# Fitting a minibinder to a helical face of a DinB superfamily protein

A protein surface that mixes greasy and charged side chains poses a chemical problem: a binder must cover the nonpolar patches without stripping water from charges it cannot pair. The site here is such a surface, a largely helical face of a DinB superfamily protein from Pirellula sp. SH-Sr6A, where tryptophans and aliphatic residues lie among acids, bases and amides. All structures and binding outcomes below come from computational prediction, not from measurement.

Target sequence, possibly one domain of the protein: MSNNRRDVSGIRMCLNHSQSGIEEGLVELEQDFRIWFEHPHQRPYWSKLMEHLVSFRWVLDQHFTRVAGEGYLEHVACQRPGLYSDLRDIECWQWRLIDRLDSIIHDVQTFDSQRDEIADIEDEFRRLHGEILDEESQERLLVERGLA

Starting minibinder, 66 residues: MSRKRRRERRIRGFFYLMVRLIRRAKSPEEVDDLLEIFYKVLEIMEREFEDDGIDFEEIFLSALRS

The binder meets the target through its first two helices and the loop between them. Each mutant is built on the running best and compared with it. Target residues are labelled as such; all other residues, and all mutations, belong to the binder.

## Mutant 1

G13R, M18Q and M45V together are expected to reduce affinity. In helix 1, R13 reaches target W95, while position 18 still only grazes target V54. In helix 2, V45 stays against target W58. Elsewhere, L17, R20 and K26 lose their contacts with target I105, H106 and F111, respectively. That loosening may outweigh the gains, but it cannot be traced to one mutation.

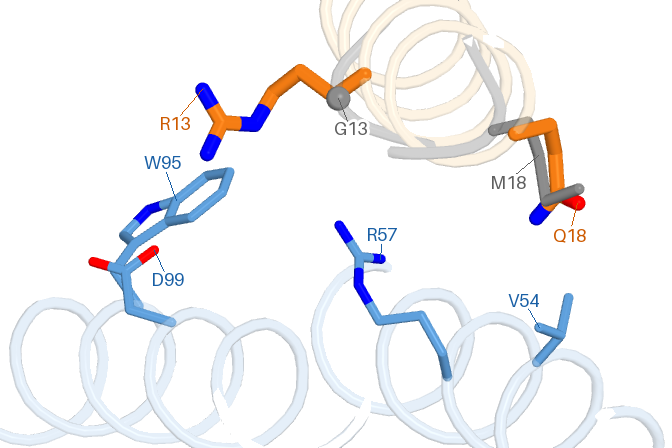
G13R and M18Q with target V54, R57, W95 and D99; old side chains are gray, new ones orange and target residues blue. Each close-up shows one of several predicted models, with close polar atoms joined by dashes; the text goes by what most predictions agree on, which may be fewer bonds.

## Mutant 2

E36R with E48Q, both in helix 2, gives a better predicted binder. E36 has no stable partner, whereas R36 forms a salt bridge with target E51 and a hydrogen bond with target S47. Replacing an acid with a base near a target carboxylate plausibly helps. Q48, now neutral, shifts its hydrogen bond from target Q62 to target W58 and may also contribute. Both mutations enter the running best.

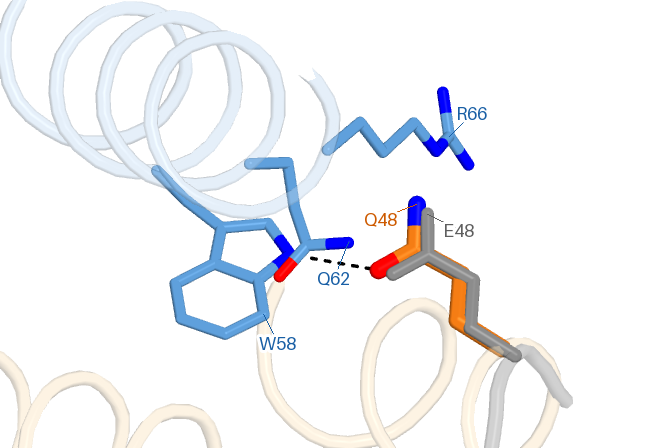
E48Q with target W58, Q62 and R66.

## Mutant 3

R20T and K26F make a poorer predicted binder. T20 still lies against target H106, but the loop loses the hydrogen bond from K26 to the backbone of target F111. A phenyl ring cannot donate that bond and finds no other partner, which may explain the decline.

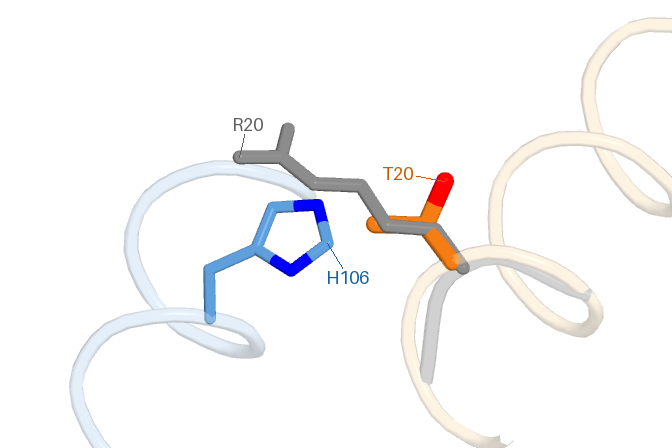
R20T with target H106.

## Mutant 4

R3F plus E30W is expected to reduce affinity sharply. F3, at the start of helix 1, settles against target T65. In helix 2, W30 retains contact with target W46 but only leans on target Q109, to which E30 makes a hydrogen bond. The added aromatic surface seems a poor trade for that polar interaction.

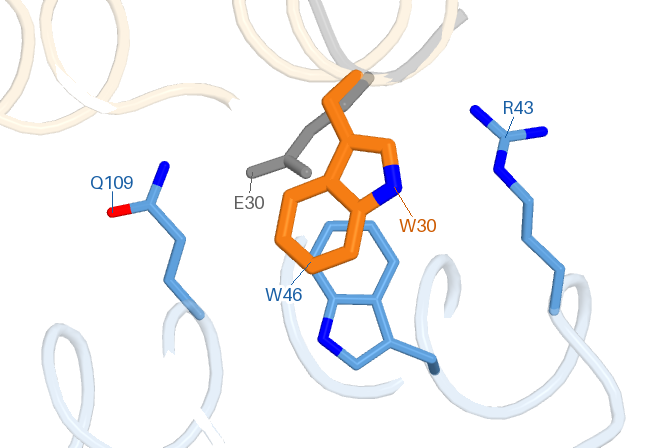
E30W with target R43, W46 and Q109.

## Mutant 5

R3Y and F49Q leave predicted affinity about the same. Y3 rests against target T65 and E70, where R3 only brushes the latter. Q49, in helix 2, gives up the contact of F49 with target W58. Either both changes matter little or they cancel, and neither is kept.

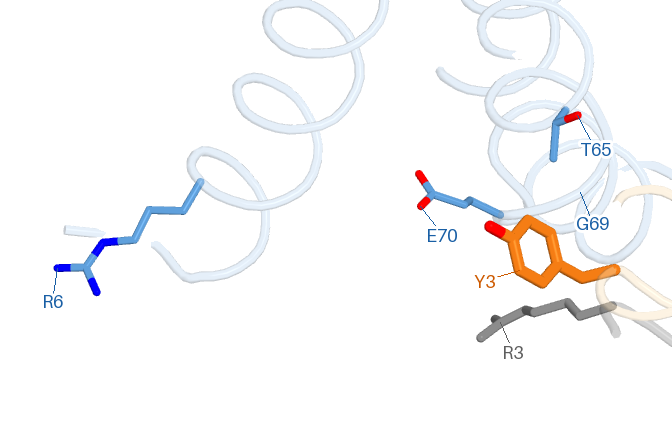
R3Y with target R6, T65, G69 and E70.

## Mutant 6

With K26S and F49L, the design is a poorer predicted binder. L49 preserves the contact with target W58, but the short S26 no longer bonds to the backbone of target F111, and D33 loses its hydrogen bond to target S47. As in mutant 3, the result suggests that the reach of the lysine is useful.

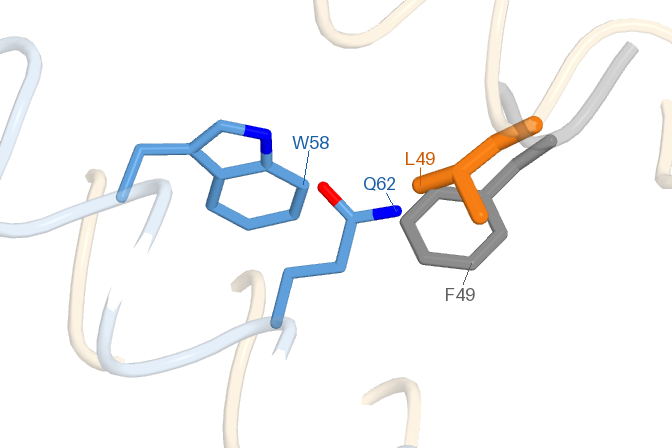
F49L with target W58 and Q62.

## Mutant 7

L21Q combined with M45A is expected to reduce affinity greatly. L21, in helix 1, nestles among target M50, I105, H106 and Q109. Glutamine adds a hydrogen bond to target Q109 but abandons the other residues, while A45 still touches target W58. Lost nonpolar packing at position 21 is the likelier cause.

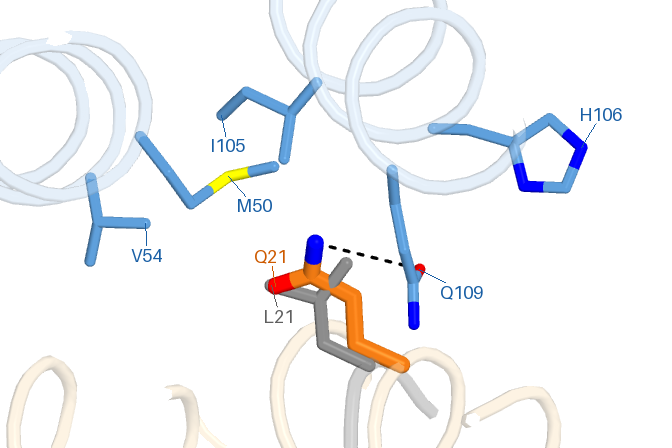
L21Q with target M50, V54, I105, H106 and Q109.

## Mutant 8

A25N and F49H yield a much poorer predicted binder. The loop residue A25 skims target Q109, and N25 has no lasting contact. H49 stays against target W58 and adds a hydrogen bond to target Q62. These local changes hardly explain so large a drop, although L21 also slips away from target M50 and H106.

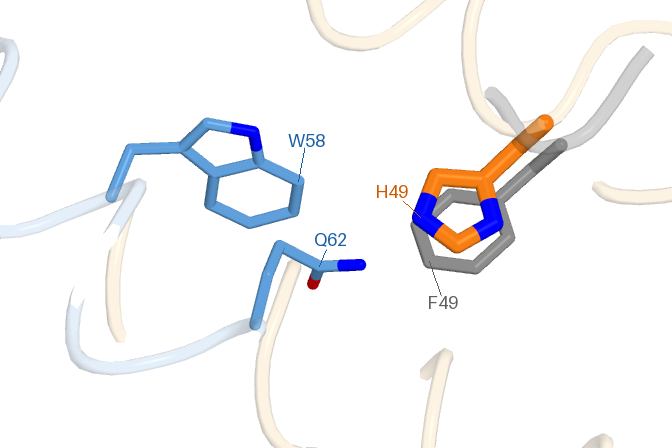
F49H with target W58 and Q62.

## Mutant 9

L34E and R36A, both in helix 2, are expected to reduce affinity steeply. A36 forfeits the bonds of R36 to target S47 and E51. E34 gains a hydrogen bond to target Q109 but puts a charge where leucine borders target M50, and I37 loses touch with that methionine. Both the lost salt bridge and the disturbed nonpolar patch could be costly.

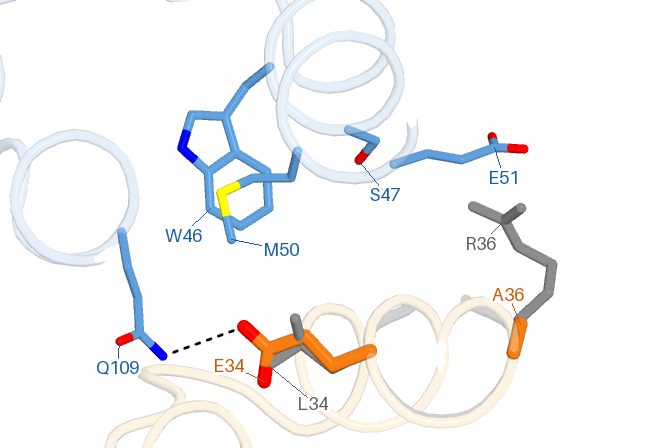
L34E and R36A with target W46, S47, M50, E51 and Q109.

## Mutant 10

The pair R36H and I37A is a poorer predicted binder. Histidine, shorter than arginine and mostly neutral, only brushes target E51 and drops the bond to target S47. A37 still meets target E51 and V54 but falls short of target M50. Both positions seem to benefit from a longer side chain, though their effects are not separated.

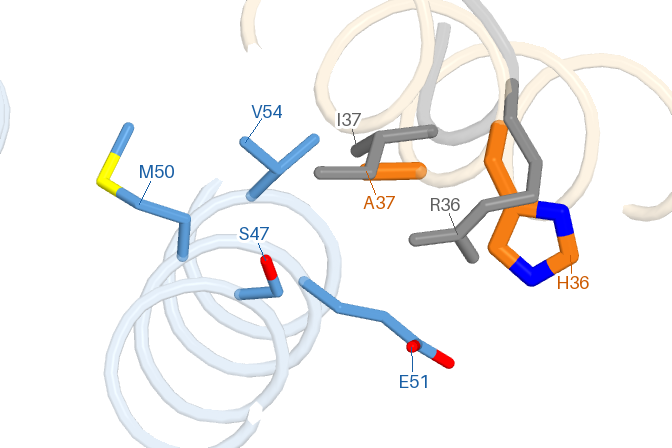
I37A and R36H with target S47, M50, E51 and V54.

## Mutant 11

L21E, L34V and F49I produce a far poorer predicted binder. The mutant cannot be placed reliably on the target, so its contacts are unknown. Burying a carboxylate where L21 meets target M50 and I105 would be expensive, an inference consistent with mutant 7, but the other mutations may share the cost.

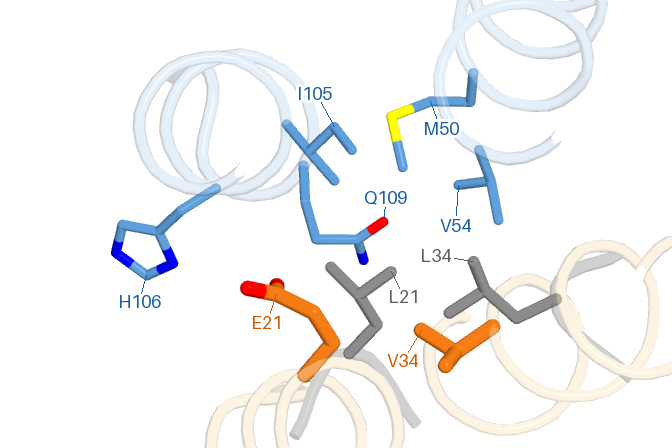
L21E and L34V with target M50, V54, I105, H106 and Q109.

## Mutant 12

M18A with E30K is expected to reduce affinity substantially. A18 loses the contact that M18 makes with target V54 in the running best, and L21 parts from target M50. K30 remains beside target W46 and bonds to the backbone of target Q109 and F111. Those bonds apparently do not offset the thinner packing, the charge reversal, or both.

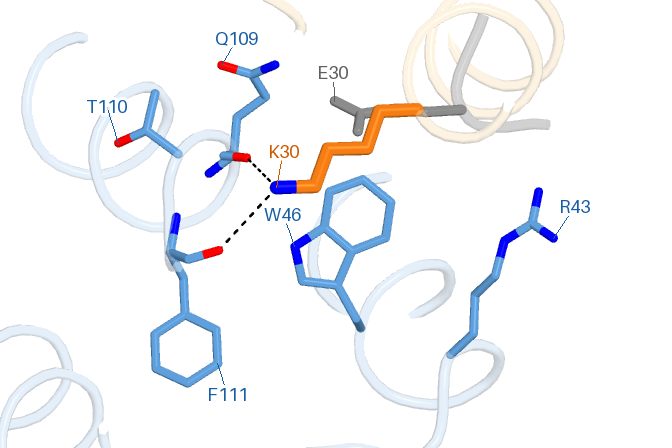
E30K with target R43, W46, Q109, T110 and F111.

## Mutant 13

R7S, E30Q and M45Q add up to a much poorer predicted binder. S7, in helix 1, lacks the salt bridge of R7 to target E70. Q45 forms a hydrogen bond with target W58, while Q48 loses its own. Q30 keeps the contacts of glutamate with target W46 and Q109, so any cost there may come from the missing charge.

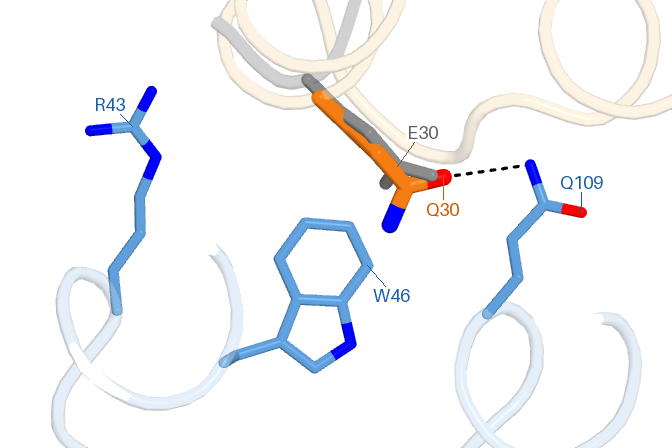
E30Q with target R43, W46 and Q109.

## Mutant 14

R20N, E30I and L34V are expected to reduce affinity by a wide margin. N20 almost loses target H106, V34 withdraws from target M50, and I30 touches target W46 and Q109 without a hydrogen bond. Aromatic, basic, amide and aliphatic replacements of E30 all accompany large predicted losses. This points to a preference for the acid, although none is tested alone.

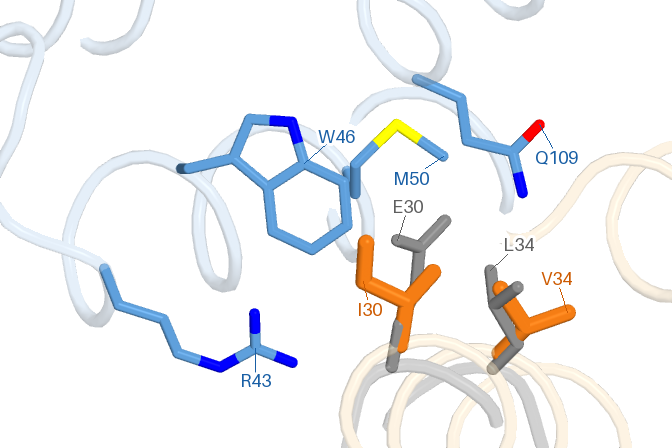
E30I and L34V with target R43, W46, M50 and Q109.

## Mutant 15

L17S and I37R give a far poorer predicted binder, with no dependable placement on the target. In the running best, L17 lies against target R57, D102 and I105, and I37 covers target M50, E51 and V54. A small hydroxyl and a long cation probably both fit badly where hydrocarbon is buried.

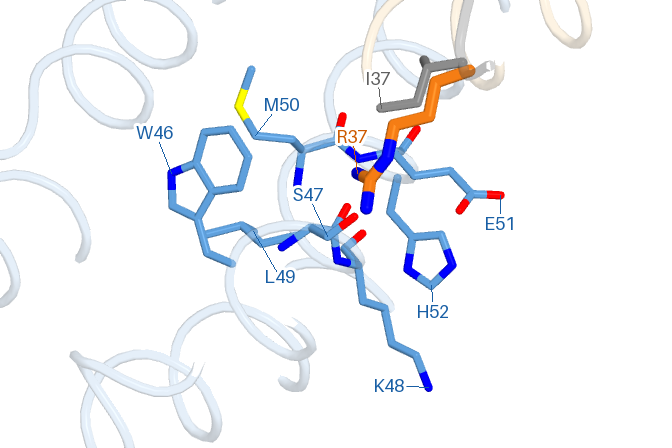
I37R, laid onto the earlier design's pose, with target W46, S47, M50 and E51 among the residues drawn.

## Mutant 16

F14L, R20E and M45R are expected to reduce affinity heavily. F14, in helix 1, spans target V54 and W58, whereas leucine reaches only the tryptophan. E20 and R45 still contact target H106 and W58, respectively, but with altered charges, and Q48 loses its bond to the latter. Reduced cover of this nonpolar patch is one plausible cause.

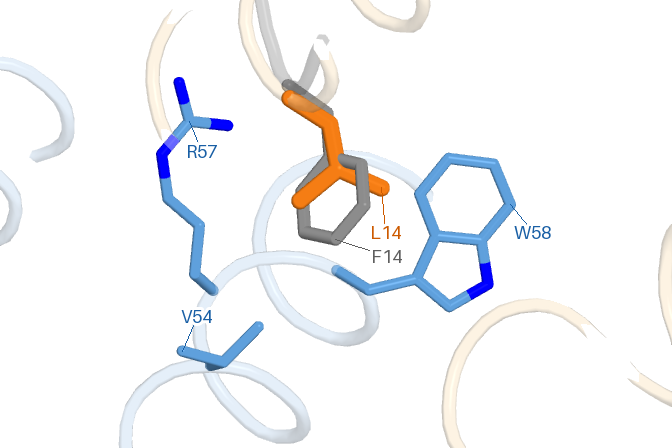
F14L with target V54, R57 and W58.

## Mutant 17

R24V alongside F49S makes a poorer predicted binder. V24, at the end of helix 1, sits closer to target Q109 than R24 does. S49 leaves target W58, and D33 loses its bond to target S47. Mutant 5 gives up the same tryptophan contact with no net change, so the cause here is uncertain.

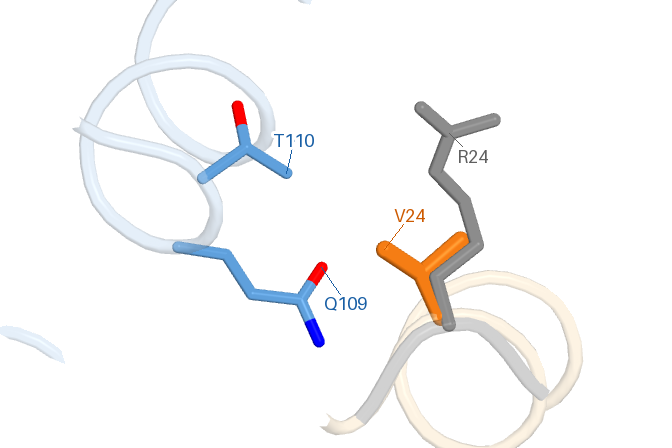
R24V with target Q109 and T110.

## Mutant 18

R9V and R10F, both in helix 1, are expected to reduce affinity severely. V9 loses target W95. R10 lies along that tryptophan, pairs with target D61 and hydrogen bonds to target T65; F10 merely rests against target W58 and D61, while F14 loses target W58. Arginine probably suits this spot because it serves an aromatic ring and an acid at once.

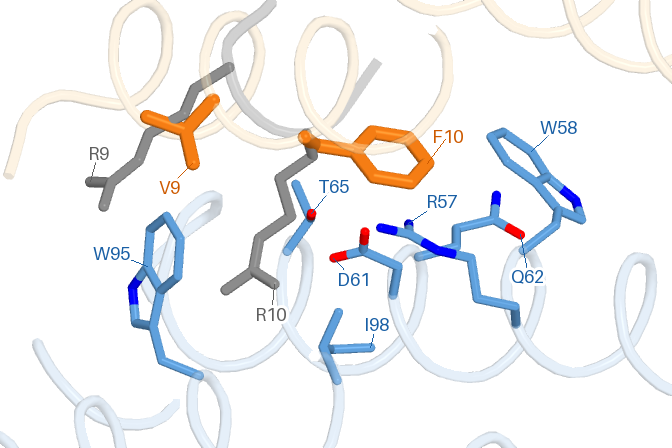
R10F and R9V with target R57, W58, D61, Q62, T65, W95 and I98.

## Mutant 19

G13R, V41Q and A63V together are expected to enhance affinity. Where glycine only skims target R57, R13 lies against target W95 and forms a salt bridge with target D99. This may outweigh its closeness to the like charge of target R57 and the loss of the contact between R9 and target W95. Q41, in helix 2, stays against target W58, and V63, in helix 3, has no stable target contact.

G13R also appears in mutant 1, without the salt bridge and with a predicted loss, so it cannot take sole credit. All three mutations join the running best.

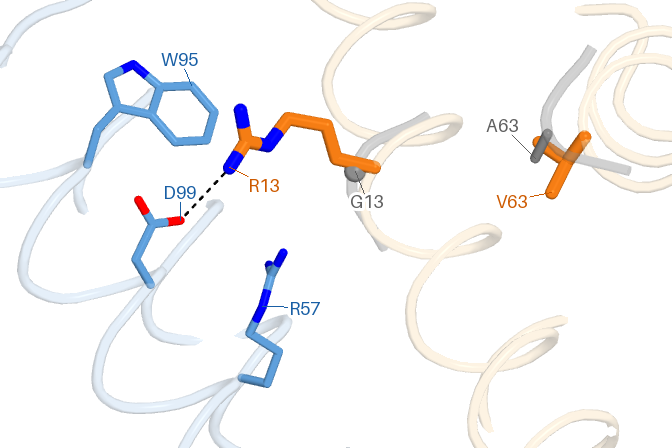
G13R and A63V with target R57, W95 and D99.

## The final design

Mutant 19 is the best design overall, carrying G13R, E36R, V41Q, E48Q and A63V. It is a far better predicted binder than the start, and its interface is modelled with confidence.

Final sequence: MSRKRRRERRIRRFFYLMVRLIRRAKSPEEVDDLLRIFYKQLEIMERQFEDDGIDFEEIFLSVLRS

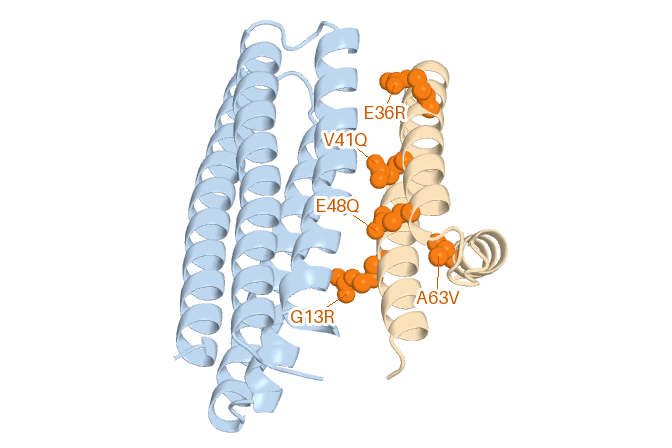
The final complex, with the target pale blue, the binder pale orange and side chains that differ from the start as orange spheres.

## What this target wants

Because mutations come in groups, these preferences are inferences. The predictions favor a nonpolar center with substantial side chains: F14 over target V54 and W58, L17 and L21 against target I105, and L21 and I37 on target M50. M18 adds cover for target V54.

Around that center, they favor long basic residues facing target acids: R10 with target D61, R36 with target E51 and, more tentatively, R13 with target D99. They also favor glutamate at position 30, beside target W46 and Q109, and lysine at position 26, reaching the backbone of target F111. The edge of target W58 appears more accommodating, accepting glutamine at positions 41 and 48, and perhaps 49.

The predictions disfavor shrinking the central residues or making them polar, replacing E30, and removing the arginines at positions 10 and 36. An extra hydrogen bond or aromatic ring is not expected to compensate for lost central packing or a broken charge pair.